The starting design was a helical minibinder of 67 residues, modelled against a PIN domain-containing protein from Actinomycetes. All structures and binding effects described here were predicted by computation, not measured.

Target sequence: MARRKLSHEGTLVLDSEGLSKLLADDEQVVALVAEARSRGMEVMISALTIIEAVHVRTNKSRLNWVLSGLRVVPVGDEEARAASKLLMDAGLHGHKYAIDAAVAEAALRQHRPVVMLTSDIDDMVKLCGDRVRLVAV

Starting design: VSANELEAIRIVFELLLEDPEDIDEEEFARRARELMEAESDPEARAYIRRLFEFFRRYLRRARRRSR

Here is the predicted structure of the unmutated complex.
């Protein structure tokens, strides 16, 4: 029986700032991810977070290594429709908040408890705060 | 990352995974003060303080929803 299958103690979600800091080997974010893993939590991102977190100087080997340790959740038609509903309910414009909404939608579908590392607590509270425990990074 | 920062992270995750109604806020405050007083590096102490202040706000939000 594999150790990873013994514990499904919830989910840690990273937004783009969380992923960017993990890519940059930020000591606090690395420690937060390590703690979640030690407790048997799955660590995930929305696939759209990859698009937002990269820039021209991103190290491709580092990116591939970090992503290989994460669950990358796809965004299809159903997910996009659900995310658009979150935006409408929160009074947020999609052209500015599309990625935040995709991250929030993905988080709301995960095994609870769900913890999210985010740089924008105020907006994420509007999108998913009832069911997602938000930690500022 | 200092040992006190790691302990603060461990405490916050421990409590984040518990039912908010079961959390002893006075004991949390005591543990928080001890770690901040034990940490001599101003940047590490500031991080510990921000993490615990954030958790207090989270806890108040979580308890209001249970009404």
């Amino acid at each position: 029986m594999a150790r990873r299958k013994l514990s499904h103690e919830g989910t840690l979600v990273l937004d783009s700032e969380g992923l960017s800091k993990l890519l940059a080997d930020d000591e606090q974010v690395v420690a937060l991810v390590a703690e979640a893993r030690s407790r048997g939590m799955e660590v995930m991102i929305s696939a759209l977070t990859i698009i937002e977190a990269v820039h021209v100087r991103t190290n491709k080997s580092r990116l591939n290594w970090v992503l290989s340790g994460l669950r990358v959740v796809p965004v299809g038609d159903e997910e996009a429709r659900a995310a658009s509903k979150l935006l409408m309910d929160a009074g947020l414009h999609g052209h500015k908040y599309a990625i935040d909404a995709a991250v929030a939608e993905a988080a709301l579908r995960q095994h609870r408890p769900v913890v999210m590392l985010t740089s924008d607590i105020d907006d994420m509270v509007k999108l998913c705060g009832d069911r997602v425990r938000l930690v500022a990074v | 990352v200092s040992a006190n920062e790691l302990e603060a992270i461990r405490i916050v995750f421990e409590l984040l995974l518990e039912d908010p109604e079961d959390i002893d806020e006075e004991e949390f405050a005591r543990r928080a003060r001890e770690l901040m007083e034990a940490e001599s590096d101003p940047e590490a102490r500031a991080y510990i303080r921000r993490l615990f202040e954030f958790f207090r706000r989270y806890l108040r939000r979580a308890r209001r929803r249970s009404r």

The binder met the target mainly through helices 1 and 3. On helix 1, Ile9, Arg10 and Phe13 lay along the target helix bearing Leu32, Glu35 and Arg39, while Leu16 reached the target's strand residues Val115 and Arg133. On helix 3, Tyr47 touched target Gln28, Phe54 covered target Ile121, Leu134 and Val135, and Tyr58 and Arg65 made polar contacts with target Arg133 and Asp130, respectively. Each mutant was compared with the parent sequence, the best design at that point.

## Mutant 1: L17V, Y47R

L17V shortened a leucine resting on target Arg39, Met41 and Pro113, and Y47R replaced the tyrosine against target Gln28. The mutant was inferior by the score. Val17 reached only Pro113, and binder Glu5 lost its hydrogen bond to Gln28. A new salt bridge from Arg47 to target Glu27 apparently did not compensate.

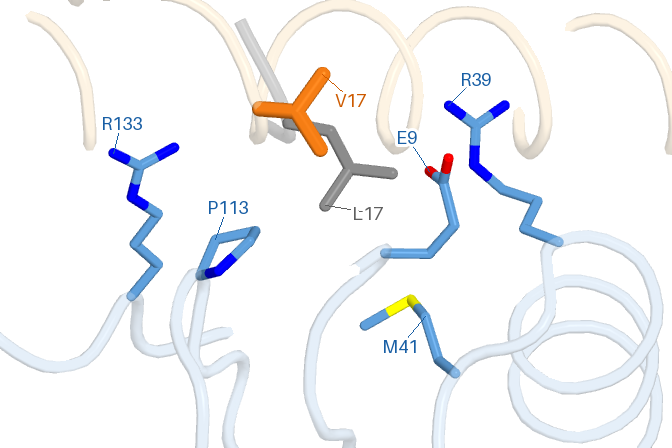
L17V is shown with the old side chain in gray, the new one in orange and target residues, including Arg39, Met41 and Pro113, in blue. These views use one predicted model apiece and draw its polar contacts as dashes; the text counts only contacts that most of the models share.

## Mutant 2: L17A, L51P

L17A cut the same leucine back to a methyl group, while L51P replaced a helix 3 leucine that grazed target Val135. By the score, this pair was far inferior. No reliable binding pose emerged. Proline probably disrupted the helix, although the loss of Leu17 may also have contributed.

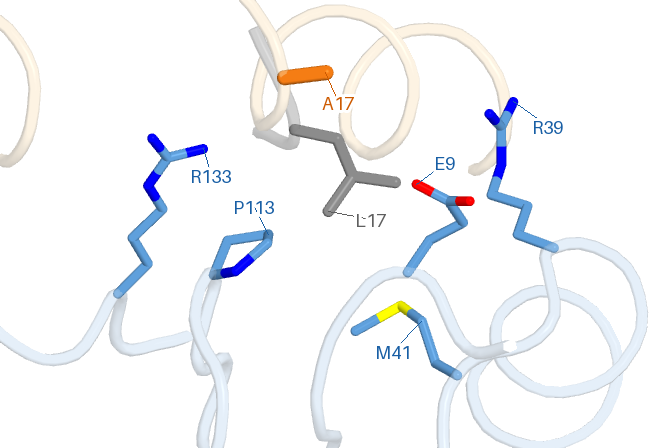
L17A is shown near target Arg39, Met41 and Pro113.

## Mutant 3: F13H, L51V

F13H changed the ring seated among target Leu32, Glu35, Ala36, Arg39 and Met41, and L51V shortened the leucine near target Val135. The result was far inferior by the score, and the binder could not be placed with confidence. The smaller, more polar histidine may have suited this largely nonpolar seat poorly, and valine is also less favorable than leucine in a helix.

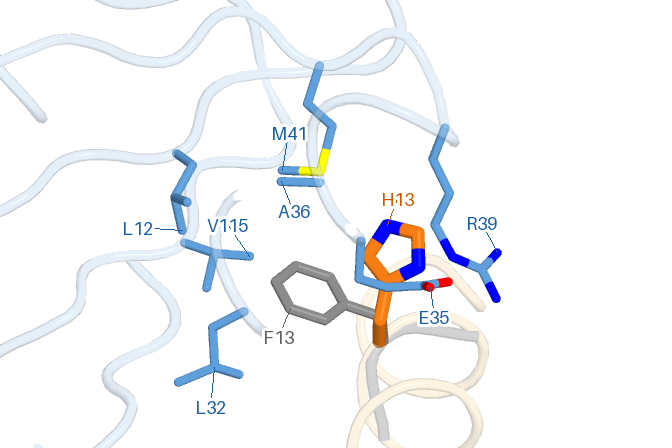
F13H is overlaid on the parent's pose among target Leu32, Ala36, Arg39 and Met41.

## Mutant 4: R10F, L51Y

Binder Arg10 lay against target Glu35 and formed a backbone hydrogen bond with Arg39, despite their like charges. R10F replaced it, alongside L51Y near target Val135. This mutant proved far inferior by the score, and its pose was uncertain. Losing a positive charge near Glu35 and crowding position 51 were both plausible causes.

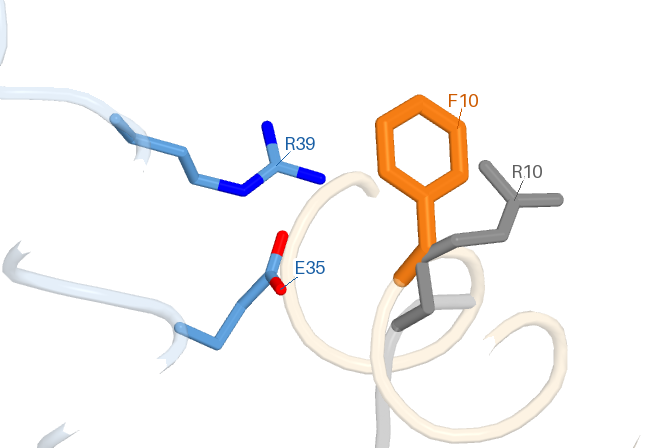
R10F is shown beside target Glu35 and Arg39.

## Mutant 5: F13R, Y47D

F13R and Y47D put charges in place of two aromatic residues, one seated between target Leu32 and Met41 and the other against Gln28. The score rated the mutant far inferior. No dependable complex was predicted. A likely cost was burying a charge at position 13, though the aspartate's effect could not be separated.

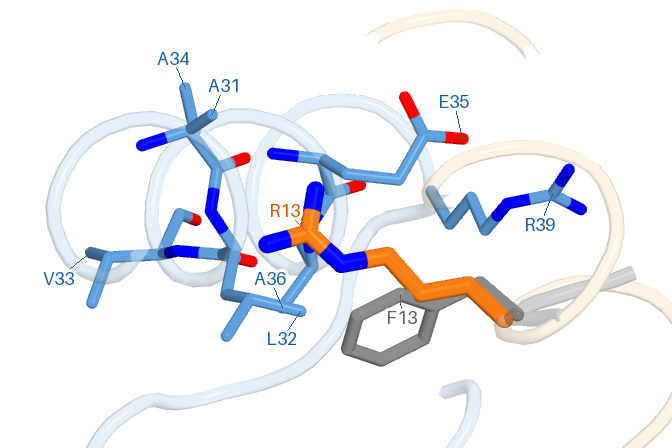
F13R is superimposed on the parent's pose near target Leu32, Glu35, Ala36 and Arg39.

## Mutant 6: L17F, R65A

L17F enlarged the residue on target Arg39, Met41 and Pro113, and R65A removed the arginine paired with target Asp130. The combination was inferior by the score. Phe17 kept Met41 and Pro113 but lost Arg39, while Ala65 made no salt bridge and scarcely reached Asp130. Either loss could have mattered.

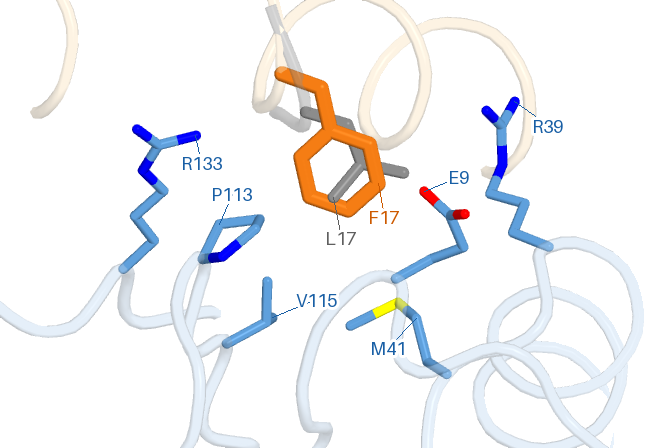
L17F is shown with target Arg39, Met41 and Pro113.

## Mutant 7: F54D, R57A

On helix 3, F54D replaced the ring covering target Ile121, Leu134 and Val135, and R57A removed an arginine with no persistent target contact. This mutant was far superior by the score and became the parent sequence. Asp54 only brushed target Ala136, and binder Arg65 lost its salt bridge, so the contacts did not explain the gain. Possibly the bulky ring had hindered seating against the target's terminal strand.

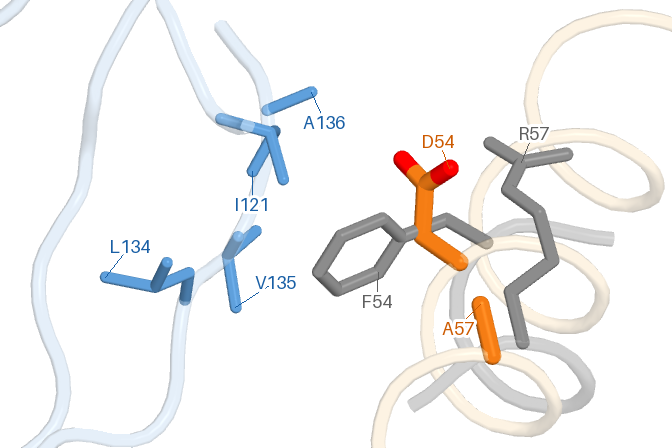
F54D and R57A are shown with target Ile121, Leu134, Val135 and Ala136.

## Mutant 8: V1K, E5H

V1K altered the N-terminal valine, which touched target Glu27 and Gln28 and made a backbone hydrogen bond with Glu27. E5H replaced a hydrogen-bond partner of Gln28. Together they were far inferior by the score. Lys1 hardly met Glu27 despite their opposite charges, and His5 had no lasting contact, suggesting that this end of the binder had lost its anchor.

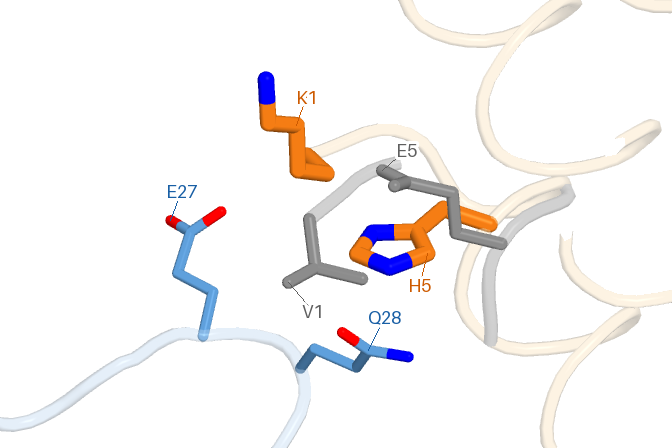
V1K and E5H are shown beside target Glu27 and Gln28.

## Mutant 9: L16F, Y47F

L16F enlarged the leucine on target Val115 and Arg133, while Y47F removed the hydroxyl from the ring against target Gln28. The mutant was superior by the score, and both mutations were carried forward. Phe16 additionally reached target Val135, and Phe47 stayed on Gln28. Binder Leu51 also settled on Val135, Asp54 hydrogen-bonded to the backbone of target Ala136, and Arg65 regained its salt bridge. Fuller packing over the target's strands was a likely reason.

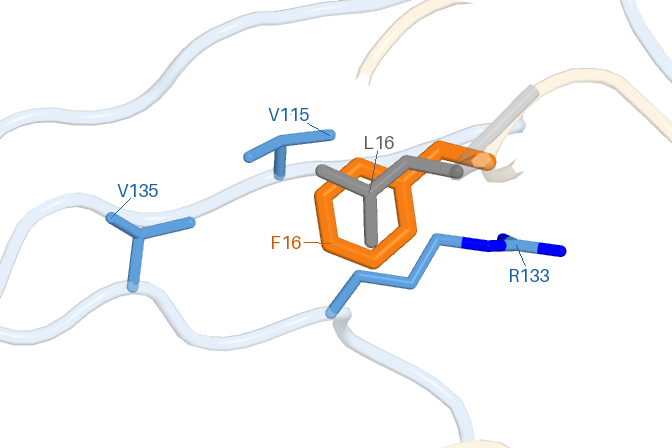
L16F is shown with target Val115, Arg133 and Val135.

## Mutant 10: L6W, F16A

L6W enlarged a leucine that skimmed target Ala31, and F16A removed the ring from target Val115, Arg133 and Val135. By the score, the mutant was far inferior. Trp6 rested on Ala31, but Ala16 kept only its backbone hydrogen bond with Arg133, and binder Leu51 and Asp54 lost their contacts with Val135 and Ala136. The added bulk at position 6 apparently could not replace packing on the strands.

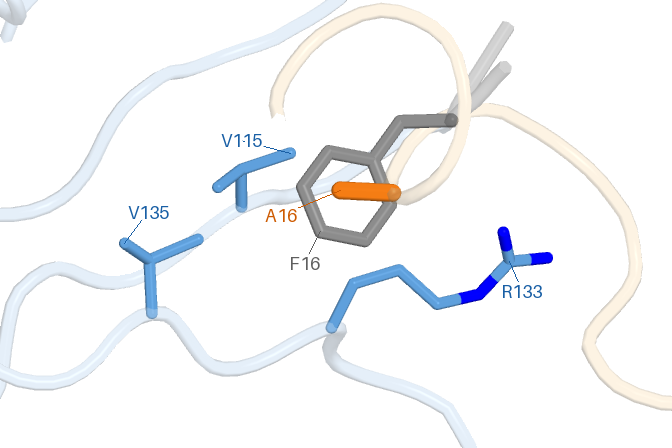
F16A is shown against target Val115, Arg133 and Val135.

## Mutant 11: E43Y, S66Y

E43Y replaced a glutamate in marginal contact with target Gln28, and S66Y a loop serine with no regular partner. The score was essentially unchanged, and the parent sequence was retained. Tyr43 lay against Gln28 and hydrogen-bonded to it, while Tyr66 found no partner. Extra contact at this edge seemed to add little.

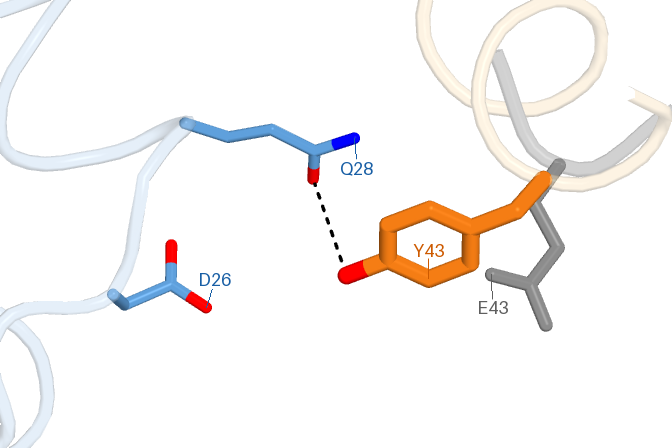
E43Y is shown near target Asp26 and Gln28.

## Mutant 12: I9M, R10L

I9M changed the isoleucine on target Ala31, Leu32 and Glu35, and R10L the arginine beside target Glu35 and Arg39. The pair came out far inferior by the score. Met9 shifted to Gln28 and Leu32, and Leu10 kept only Glu35. Binder Val1 and Glu5 lost their hydrogen bonds and Phe13 left Arg39, suggesting that helix 1 sat less well along much of its length.

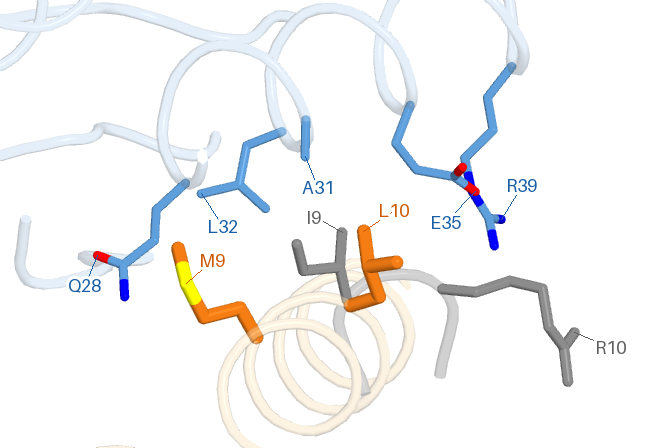
I9M and R10L are shown along target Gln28, Ala31, Leu32, Glu35 and Arg39.

## Mutant 13: L17E, Y58W

L17E replaced a leucine that now touched only target Pro113. Y58W replaced the tyrosine that leaned on and hydrogen-bonded to target Arg133. Superior by the score, this mutant became the parent sequence. Glu17 formed a salt bridge with target Arg39, and Trp58 spanned Asp130 and Arg133, hydrogen-bonding to the Asp130 backbone. Charge pairing and the broader ring may both have helped, although binder Asp54 lost its hydrogen bond.

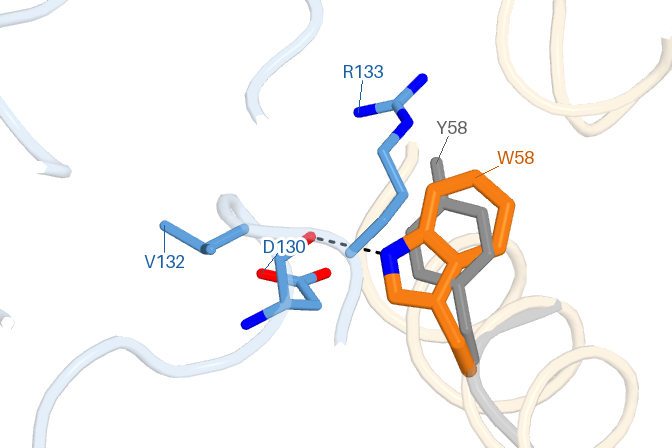
Y58W is shown with target Asp130, Val132 and Arg133.

## Mutant 14: E14A, D54E

E14A removed a glutamate that grazed target Arg39, and D54E lengthened an aspartate in light contact with target Ile121, Leu134 and Ala136. The mutant scored about level with the parent sequence and was not kept. Ala14 remained marginal, while Glu54 rested on Ile121 and Ala136 and hydrogen-bonded to the latter's backbone. These contacts brought no evident net benefit.

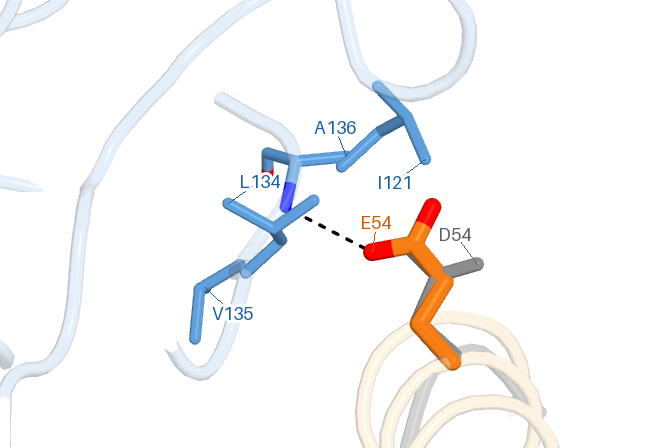
D54E is shown beside target Ile121, Leu134 and Ala136.

## Mutant 15: F16L, F47Y

F16L and F47Y restored two starting residues, replacing one ring on target Val115, Arg133 and Val135 and another on target Gln28 and Leu32. The reversion was far inferior by the score. Leu16 lost Val135 and the backbone hydrogen bond with Arg133, Tyr47 lost Leu32, and binder Phe13 and Leu51 lost their packing on Val115 and Val135, respectively. This supported the value of the phenylalanine pair without separating their contributions.

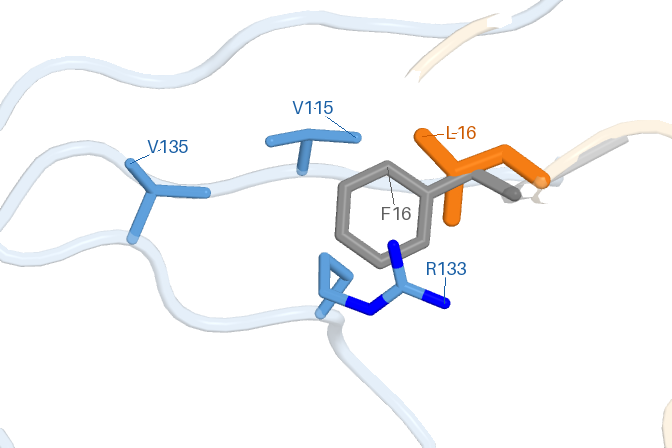
F16L is shown near target Val115, Arg133 and Val135.

## Mutant 16: R50I, D54S

R50I replaced an arginine lying on target Ala136, and D54S the aspartate loosely adjoining target Ile121, Leu134 and Ala136. The score showed no appreciable difference, so the parent sequence stood. Ile50 scarcely reached Ala136, whereas Ser54 hydrogen-bonded to its backbone. Position 54 therefore appeared not to need a negative charge.

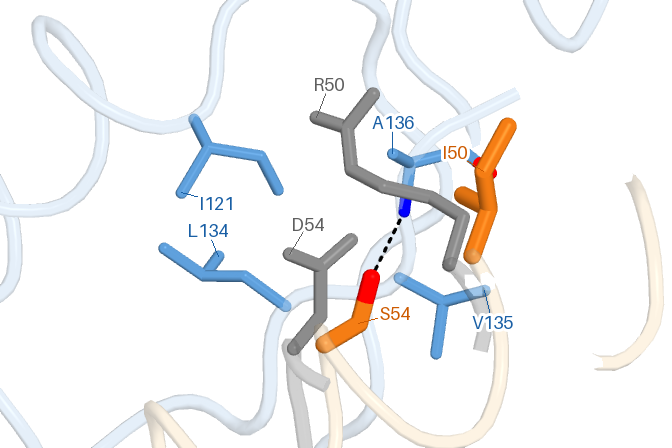
D54S and R50I are shown with target Ile121, Leu134, Val135 and Ala136.

## Mutant 17: D54F, R61N

D54F put the original ring in place of that lightly engaged aspartate, and R61N shortened an arginine resting on target Val125. This mutant was far inferior by the score. Phe54 contacted target Ile121 and Ala136, while Asn61 left Val125 and only brushed Asp130. The result agreed with mutant 7 in suggesting that phenylalanine was unfavorable here despite its contacts, though losing Arg61 may also have been costly.

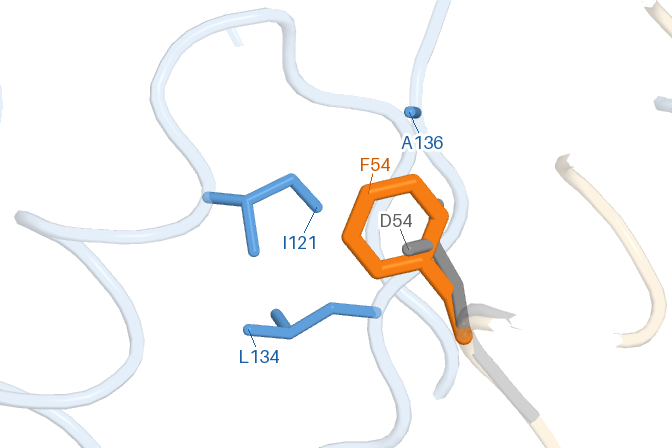
D54F is shown against target Ile121, Leu134 and Ala136.

## Mutant 18: R50A, L51F

R50A truncated the arginine on target Ala136, and L51F enlarged the leucine on target Val135. The score marked the pair as inferior. Ala50 lost contact with the target, while Phe51 kept Val135 and added Leu32. Since R50I had been tolerated in mutant 16, excess bulk at position 51 was a plausible cause.

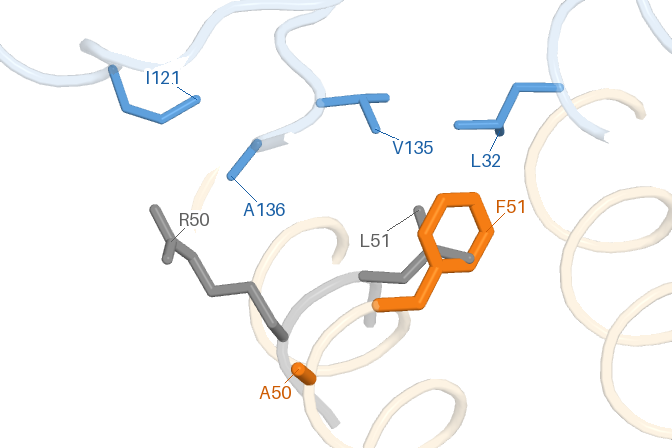
L51F and R50A are shown with target Leu32, Val135 and Ala136.

## Mutant 19: V1I, F16W

V1I extended the valine on target Glu27, and F16W enlarged the ring on target Val115, Arg133 and Val135. Mutant and parent sequence were comparable by the score, and neither mutation was adopted. Both new residues preserved the old contacts. Binder Asp54 gained contacts with Val135 and Ala136 while Phe13 lost Leu32 and Val115, changes that may have offset each other.

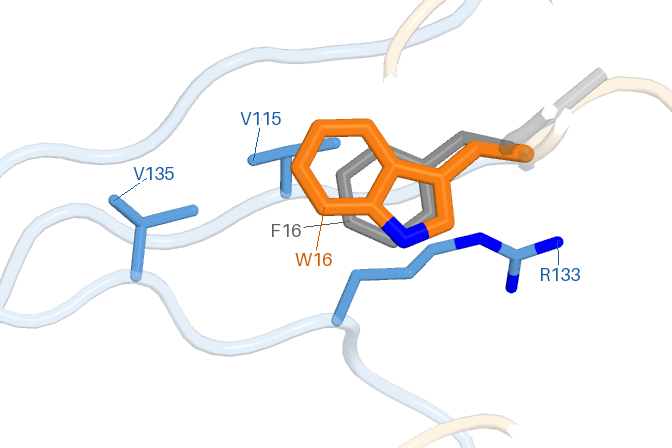
F16W is shown beside target Val115, Arg133 and Val135.

## The final design and the target's preferences

The best design was mutant 13, which carried L16F, L17E, Y47F, F54D, R57A and Y58W. It was far superior to the starting design by the score, and its interface was predicted with confidence.

Final design: VSANELEAIRIVFELFEEDPEDIDEEEFARRARELMEAESDPEARAFIRRLFEDFRAWLRRARRRSR

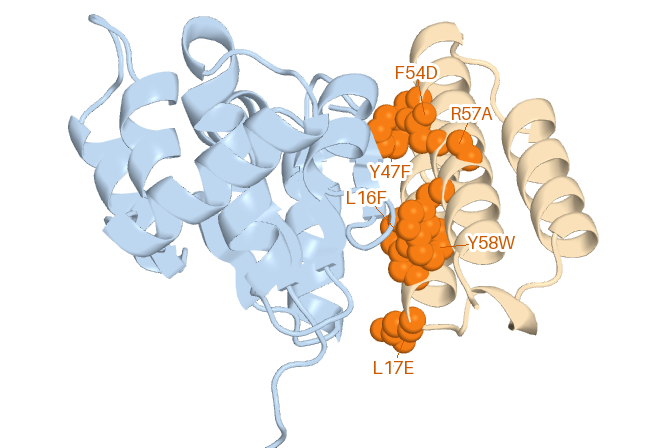
The final complex is shown with the target in pale blue, the binder in pale orange and the side chains that differ from the start as orange spheres.

Because every mutant carried two mutations, preferences at single positions remained inferences. The predictions favored a nonpolar center, with binder Ile9 and Phe13 on the target helix around Leu32 and a large aromatic residue at position 16, phenylalanine or tryptophan, over target Val115, Arg133 and Val135. On helix 3, Phe47 against target Gln28 and Leu32, and Leu51 against Val135, completed this surface.

Around that center, the predictions favored valine or isoleucine at binder position 1 on target Glu27, Glu5 hydrogen-bonded to target Gln28, Arg10 beside target Glu35, Glu17 paired with target Arg39, and Trp58 across target Asp130 and Arg133. Binder position 54 fared best with a polar side chain, whether aspartate, glutamate or serine, in designs that kept Arg61.

The changes to avoid, by these predictions, were polar or charged residues at binder position 13, smaller side chains at 16, hydrophobic replacements for Arg10, phenylalanine at 54, loss of the N-terminal contacts, and proline, valine or aromatic residues at 51. Added contacts alone did not reliably improve predicted binding.